Designing a minibinder against a Qipengyuania 2OG-Fe(II) oxygenase

The binder covers a mixed surface on its target, a 2OG-Fe(II) oxygenase from Qipengyuania: a helix near the N-terminus, several loops and the neighbouring strands. Hydrophobic side chains lie there among charged ones. The binder is a three-helix protein of 64 residues.

Target sequence: MSHSDEPEAASKVKSAIAEVPLHVADGFMGEDFAADLCSFAAANEAEFKRAVVTRPNVARELDLATRRSFTFEGDLGELGERFMERVHGAGLFEKLAMEPVENPHHEFLLSAHRDGDFFTPHTDITVSDNRSFLGYDRLVTLTYYAHVPGARFAGGELVMHGLFGRGEPRVIEPANDRLVAFPSFAPHEVRKVAQPGAPFAEARFALTCWIGR

Starting binder: MSREEIRELLEEIIEDLDIKPDDYAKELLVQVFLHIYFLVAGASDEEIYEIFKEVVEIYLEERR

Here is the predicted structure of the unmutated complex.
């Protein structure tokens, strides 16, 4: 066999399409932070609202066939500061083989997935029509998972897909104190959570942080 | 290659293929091109154009 049956560049492109960058770090913040985040979510249950979907050229709307979860968009305060301090030291752009961004913008969303909740395949990129409200382009998505000790749910896995229907899906469990980082263009979904009758405090929590410019 | 240069290249490919992707598809393709650009260091301008055009064609295949 020769050195290669196809050009090196074409092979790299096929690989990049089949398998987007993905970084997983267990123990990312430590158990105390995970517990603090869960306590914060429980204390702010009344401020969680049903998640909406943003449509091109339209306002945000509820679409339970596409997305079902609860979201908190309020100020995380000291928790947000602690999280970003750790993120700044983690070298995440390098781990994703992405060019670092000078003076990056960041945006938080704290979500809770309860019994029956899910999110169908999507990307986190923003379209130009919506840019006037966000003021930046999302480049990297961070998702940090937390749940209280004794929470029992099934499902809620992050499924990372290749681009354009290529490659095999990769499944990541929402383990407590786990960070997952990926480019915001990466197609992904959240499998349905099962926890019948569980209280809000036992939900699958995820702190999402978008970083961009 | 700057983000704006990538956008210009995408518009050339769109014209070449005679297609009309929406704003979401354009932004997705721009970000994918930015990622792939680092993988093809040393390729000529002609090779980069053909690589990106192939990426757009793969995107179009998924939508069919």
């Amino acid at each position: 066999m020769s050195h290669s049956d196809e050009p090196e560049a074409a092979s790299k492109v096929k690989s990049a399409i089949a398998e987007v960058p993905l970084h997983v770090a267990d123990g990312f913040m430590g158990e105390d932070f995970a517990a603090d985040l869960c306590s914060f979510a429980a204390a702010n249950e009344a401020e969680f609202k049903r998640a909406v979907v943003t449509r091109p050229n339209v306002a945000r709307e509820l679409d339970l066939a596409t997305r079902r979860s609860f979201t908190f968009e309020g100020d995380l305060g000291e928790l947000g500061e602690r999280f970003m301090e750790r993120v700044h030291g983690a070298g995440l752009f390098e781990k994703l083989a992405m060019e670092p961004v000078e003076n990056p913008h960041h945006e938080f969303l704290l979500s809770a997935h309860r019994d029956g909740d899910f999110f169908t395949p999507h990307t986190d990129i923003t379209v130009s029509d919506n840019r006037s409200f966000l003021g930046y382009d999302r480049l990297v998505t961070l998702t940090y998972y937390a749940h209280v000790p004794g929470a029992r749910f099934a499902g809620g896995e992050l499924v990372m897909h290749g681009l354009f229907g290529r490659g095999e899906p990769r499944v990541i469990e929402p383990a407590n104190d786990r960070l997952v980082a990926f480019p915001s263009f990466a197609p992904h979904e959240v499998r349905k959570v099962a926890q019948p009758g569980a209280p809000f405090a036992e939900a699958r929590f995820a702190l999402t942080c978008w970083i961009g410019r | 290659m700057s983000r704006e240069e990538i956008r210009e290249l995408l518009e050339e490919i769109i014209e070449d293929l005679d297609i009309k992707p929406d704003d979401y598809a354009k932004e997705l393709l721009v970000q994918v091109f930015l990622h792939i650009y680092f993988l093809v260091a040393g390729a000529s301008d002609e090779e980069i154009y053909e690589i990106f055009k192939e990426v757009v064609e793969i995107y179009l295949e998924e939508r069919r």

All structures and rankings here come from computational prediction, and none is an experimental measurement. Each variant is made from, and compared with, the template, meaning the best design so far. Edits are always to the binder.

1. The first variant changes I to M at position 36, I to A at 58 and Y to I at 59, and ranks far lower. On helix 2, M36 keeps target V13 and adds I17. On helix 3, I59 still meets target F164, but A58 leaves F164 and only grazes R166, and the binder's E61 loses its salt bridge to R166. Thinner coverage of this loop may outweigh the gains.

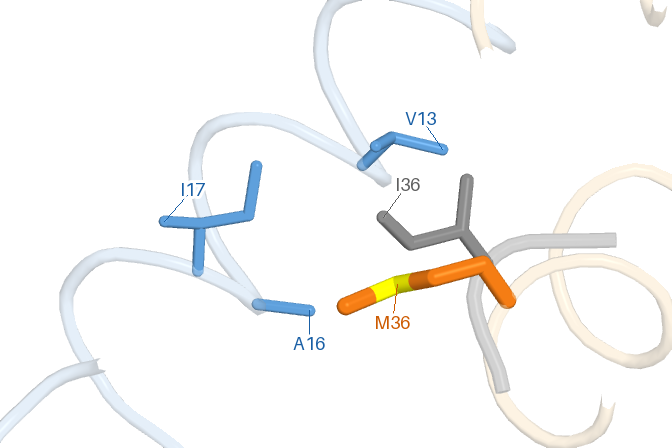
I to M at position 36 beside target V13, A16 and I17, with the old side chain gray, the new one orange and target residues blue. Dashes in these pictures mark polar contacts in a single prediction; the text goes by what most predictions agree on, which may be fewer bonds.

2. With D to Q at position 23 and Q to V at 31, both in helix 2, the design ranks far lower. Q23 removes a like-charge pairing with target D129, which should help. V31, however, touches target I125 in place of F185 and cannot make glutamine's hydrogen bond to the R138 backbone, so it is the likelier liability.

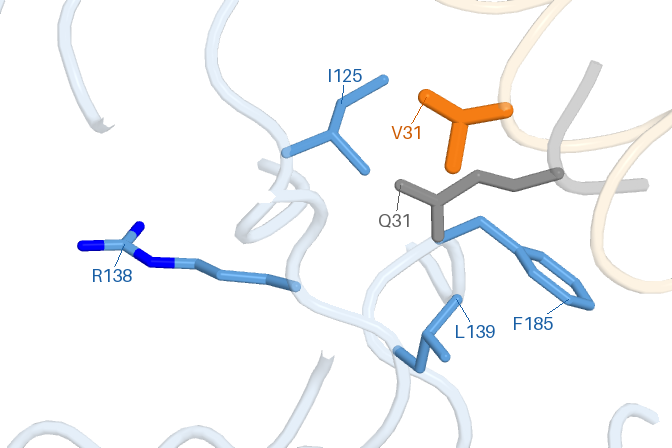
Q to V at position 31, with target I125, R138, L139 and F185.

3. Changing R to L at position 3, R to Q at 7 and L to M at 28 lowers the ranking. The two helix 1 edits remove positive charges near target R131, along with a salt bridge to D137. M28 retains leucine's contacts with target I125, F164 and F185 and adds T123. These mixed changes identify no clear cause.

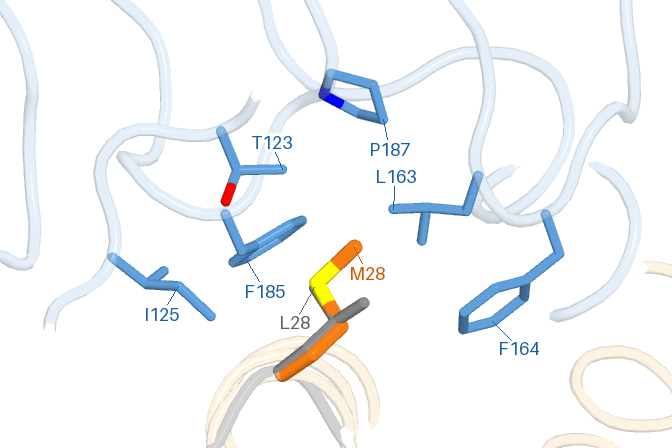
L to M at position 28, with target T123, I125, F164 and F185.

4. E to D at position 27 and F to L at 38 leave the ranking about level. The shorter D27 gives up target I125 and a salt bridge to R131, but touches V127 and hydrogen bonds to S128. L38 only brushes target E99, where phenylalanine rests. Neither original side chain appears essential.

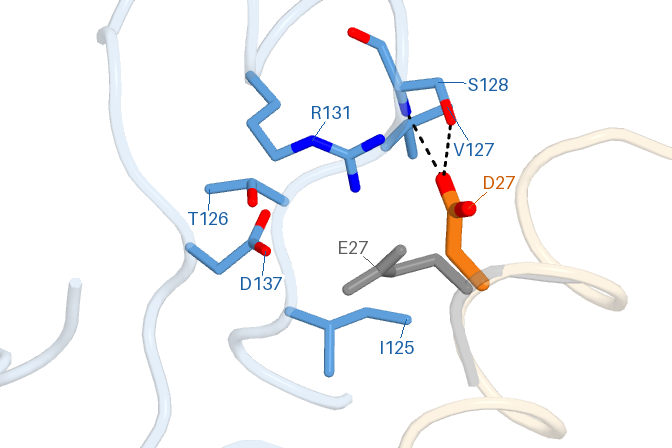
E to D at position 27, with target I125, V127, S128, R131 and D137.

5. A variant with L to N at position 39, I to A at 51 and I to V at 58 ranks lower. N39 trades packing against target K12 for a hydrogen bond through the backbone, and A51 hardly reaches target V13. V58 keeps target F164 and R166 and adds I17. Lost hydrophobic contact along the target's N-terminal helix is a plausible cost.

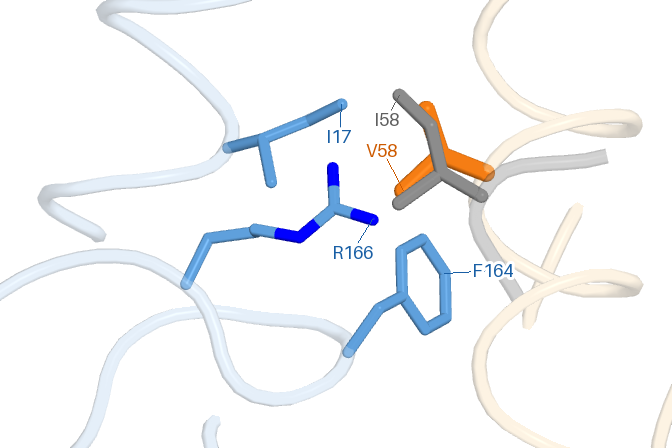
I to V at position 58, with target I17, F164 and R166.

6. Q to L at position 31, together with H to F at 35, ranks far lower. In the template both residues touch target F185, with Q31 also bonding to the R138 backbone and H35 meeting P21. The variant cannot be placed reliably on the target, so its contacts offer no explanation. As in variant 2, the polar side chain at 31 is gone.

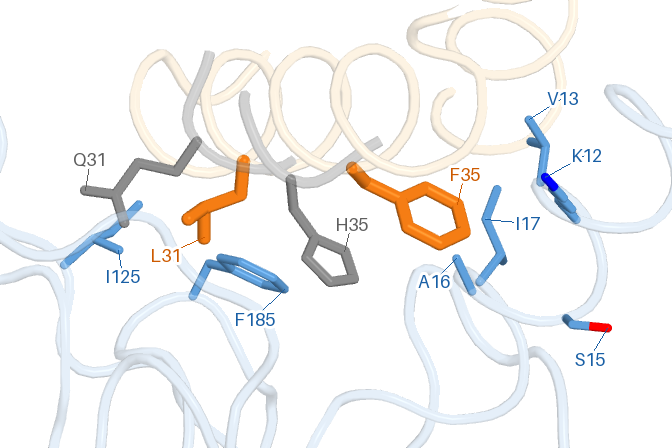
H to F at position 35 and Q to L at 31, overlaid on the template's pose near target V13, A16, I125 and F185.

7. Next come L to E at position 28, V to L at 40 and E to R at 61, and the result ranks far lower. Again the binding mode is uncertain. In the template's pose, glutamate would sit among target I125, F164 and F185, and arginine would face R166 in place of a salt bridge partner. Either could be costly, while V40 has little contact to lose.

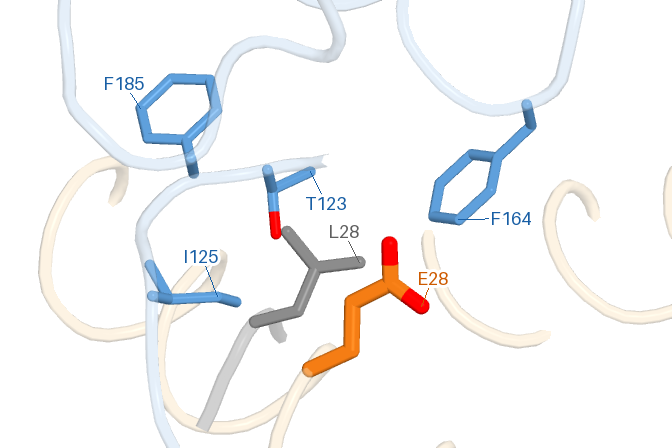
L to E at position 28, with target T123, I125, F164 and F185.

8. With L to E at position 34 and V to I at 40, the variant ranks higher. L34 has no lasting target contact, whereas E34 forms a salt bridge with target R213. The larger I40 settles against target A9, which valine only skims. Either addition may help, even though the binder's Q31 loses its hydrogen bond while gaining target I125. Both edits enter the template.

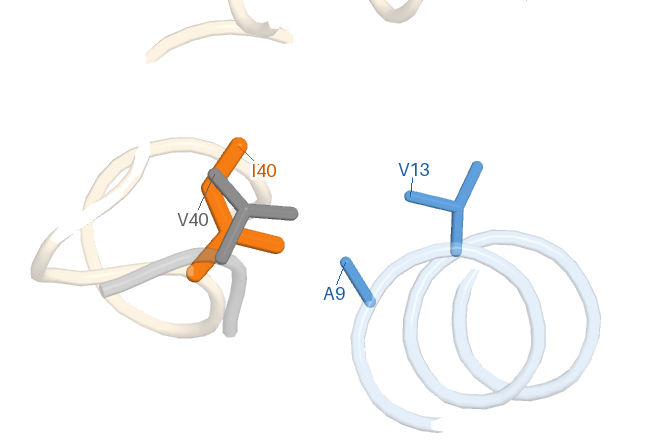
V to I at position 40, with target A9 and V13.

9. Y to R at position 24, paired with F to L at 38, ranks far lower. Y24 hydrogen bonds to target T123 and lies against I125 and V127. The binder now sits differently, with R24 bridging to target D137 but crowding the positive R131. L38 largely withdraws from target A97, M98 and E99. Since variant 4 tolerates that leucine, losing the tyrosine is the more probable cause.

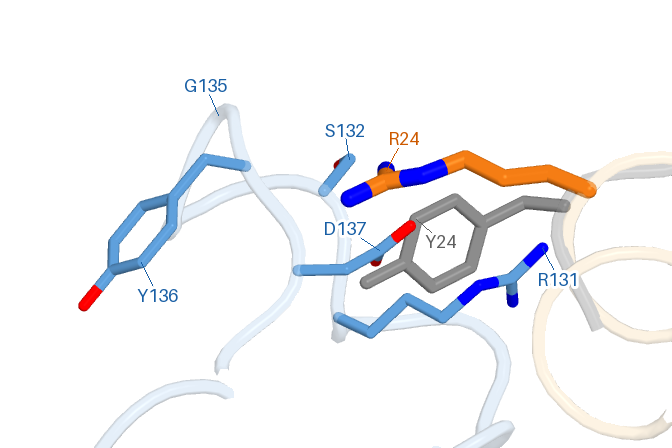
Y to R at position 24, with the template overlaid on the variant's pose beside target R131, Y136 and D137.

10. The ranking falls with E to Y at position 27, F to M at 38 and E to Q at 47. Y27 loses the salt bridge to target R131 but spreads over I125, T126 and V127 and hydrogen bonds to D137. M38 keeps only target E99, and position 47 remains marginal. The contacts do not settle the cause, but extra contacts evidently guarantee nothing.

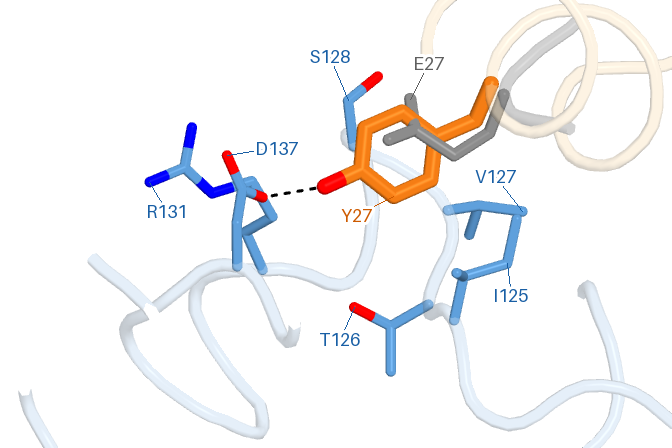
E to Y at position 27, with target I125, T126, V127, R131 and D137.

11. Combining L to N at position 28, F to L at 38 and V to N at 55 gives a design that ranks far lower. N28 keeps target I125 but loses F164 and F185, L38 scarcely reaches E99, and N55 replaces a hydrophobic neighbour of F164. The salt bridges from binder E34 and E61 also disappear. Polar amides are probably poor partners for these aromatic rings.

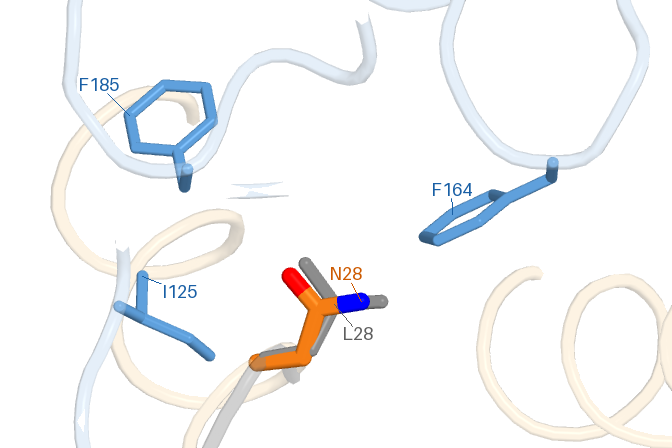
L to N at position 28, with target I125, F164 and F185.

12. R to P at position 3, E to Q at 27 and H to F at 35 together rank higher. F35 keeps target P21 and F185 and adds A16, A97 and M98, a largely nonpolar site that should suit phenylalanine. P3 and Q27 give up salt bridges but also remove like-charge pairings with target R213 and D137, respectively. The binder's Q31 regains its hydrogen bond. Credit cannot be divided, and all three edits join the template. Because F35 is tolerated here, leucine at 31 becomes the main suspect in variant 6.

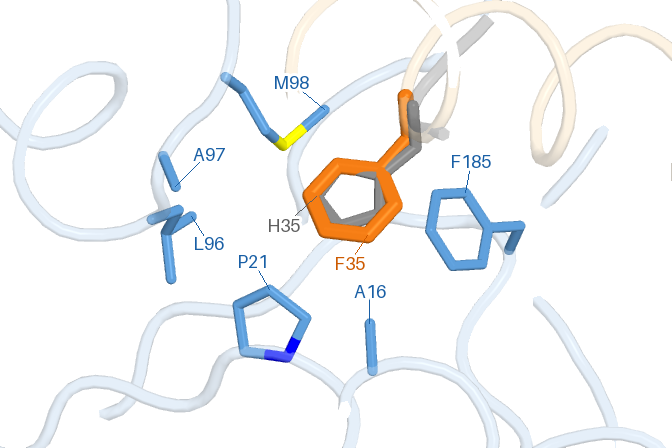
H to F at position 35, with target A16, P21, A97, M98 and F185.

13. I to M at position 58 and E to Y at 62 rank about the same as the template. M58 keeps target R166 and exchanges F164 for I17, while Y62 keeps F164 and adds G165. Contact on this loop seems to be mostly redistributed.

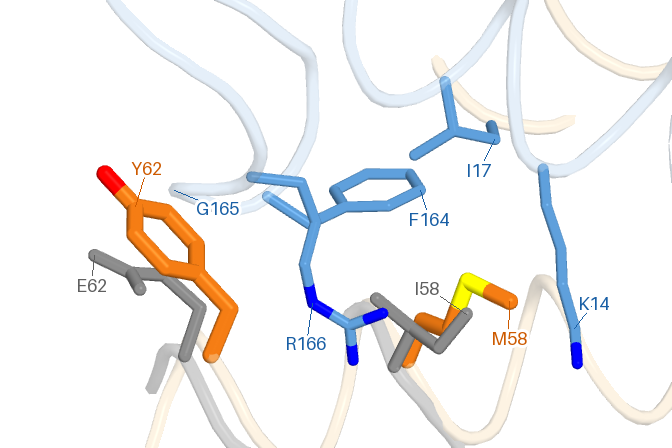
I to M at position 58 and E to Y at 62, with target I17, F164, G165 and R166.

14. F to L at position 33, with I to M at 58 and E to Y at 62, makes no clear difference to the ranking. Neither residue at 33 holds a target contact. M58 now reaches target I17 without leaving F164, and Y62 again adds G165, to no evident benefit.

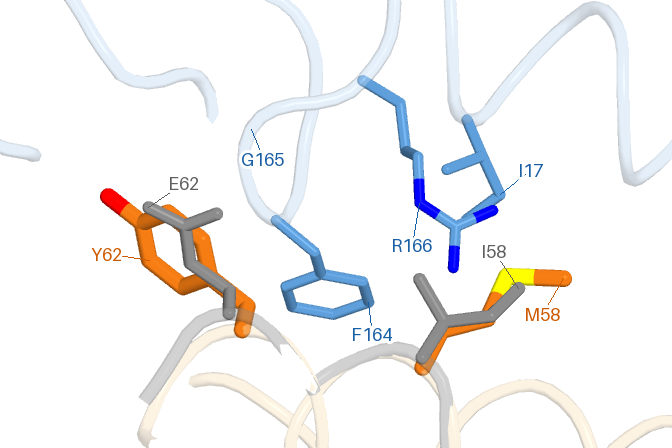
I to M at position 58 and E to Y at 62, shown against target I17, F164, G165 and R166.

15. The ranking holds roughly steady with V to I at position 32 and I to M at 58. I32 adds target F164 to L163 and F185, and M58 adds I17. Meanwhile binder L28 loses target I125 and binder F35 loses M98, so gains and losses may cancel.

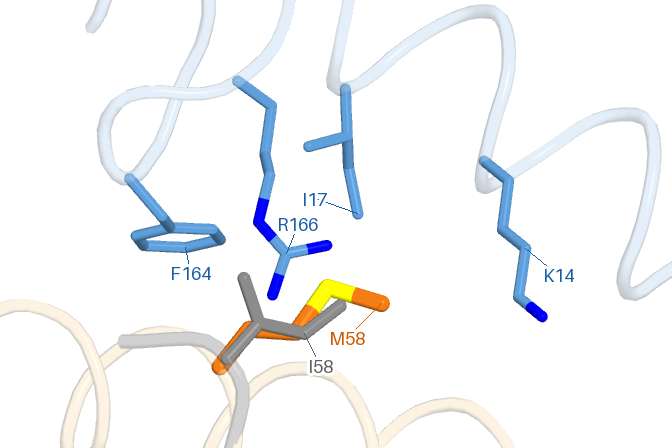
I to M at position 58, with target K14, I17, F164 and R166.

16. A variant carrying A to E at position 43, I to M at 58 and E to Y at 62 ranks alongside the template. E43, in a binder loop, newly touches target A9, while binder L39 loses target K12. The other two edits behave as in variant 13, and the added edge contact seems to bring little.

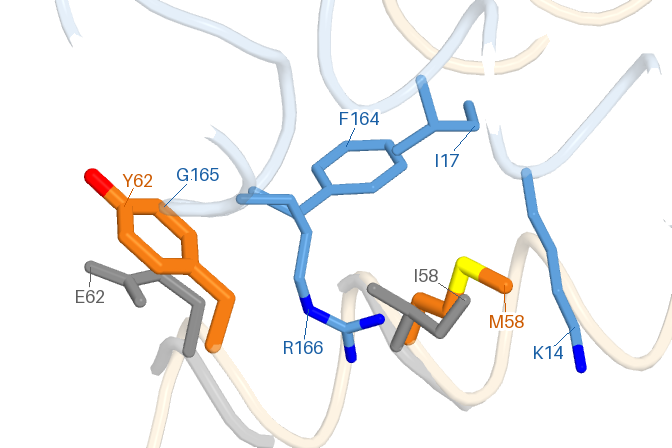
I to M at position 58 and E to Y at 62, near target K14, I17, F164 and R166.

17. F to N at position 38, L to I at 39 and I to L at 51 leave the ranking essentially unchanged. N38 only skims target A97, M98 and E99, again suggesting that the ring is dispensable. I39 keeps target K12, and L51 adds A10 to A9 and V13. Unlike in variant 5, both positions remain bulky and hydrophobic.

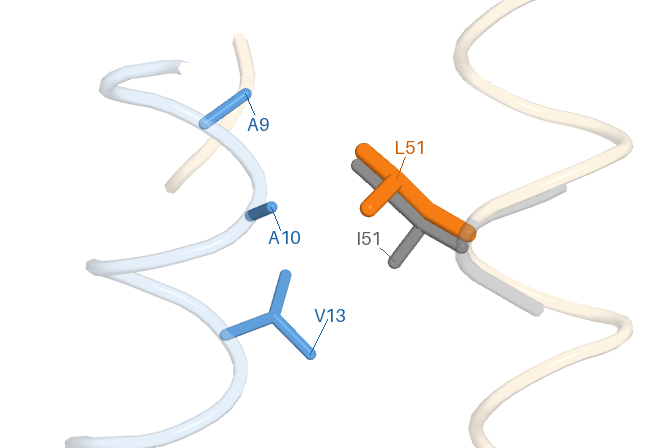
I to L at position 51, with target A9, A10 and V13.

The best design overall is variant 12, which ranks higher than the start and has a confidently predicted interface. It carries P3, Q27, E34, F35 and I40.

Final binder: MSPEEIRELLEEIIEDLDIKPDDYAKQLLVQVFEFIYFLIAGASDEEIYEIFKEVVEIYLEERR

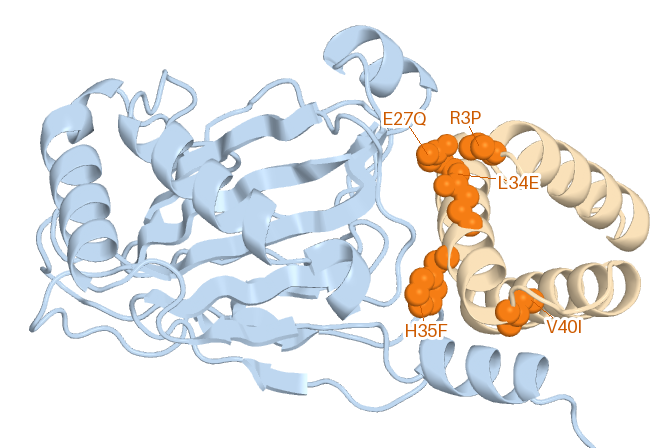
The final complex, with the target pale blue, the binder pale orange and side chains that differ from the start as orange spheres.

The predictions favor an interface carried by binder helix 2 and supported by helix 3, although grouped edits make each positional preference an inference. Hydrophobic residues at binder positions 28, 32 and 35 surround target F185, with phenylalanine at 35 also reaching A16, P21, A97 and M98. Sizeable aliphatic residues at 36, 39, 40 and 51 cover the target's N-terminal helix, and nonpolar or aromatic ones at 55, 58 and 59 cover target F164.

Among polar contacts, the predictions favor tyrosine at 24 beside target T123, glutamine at 31 beside the R138 backbone, and glutamates at 34 and 61 facing R213 and R166. Positions 33, 38, 43 and 62 appear forgiving. The changes to avoid are polar or charged residues at 28, aliphatic ones at 31, arginine at 24 or 61, and alanine at 51 or 58.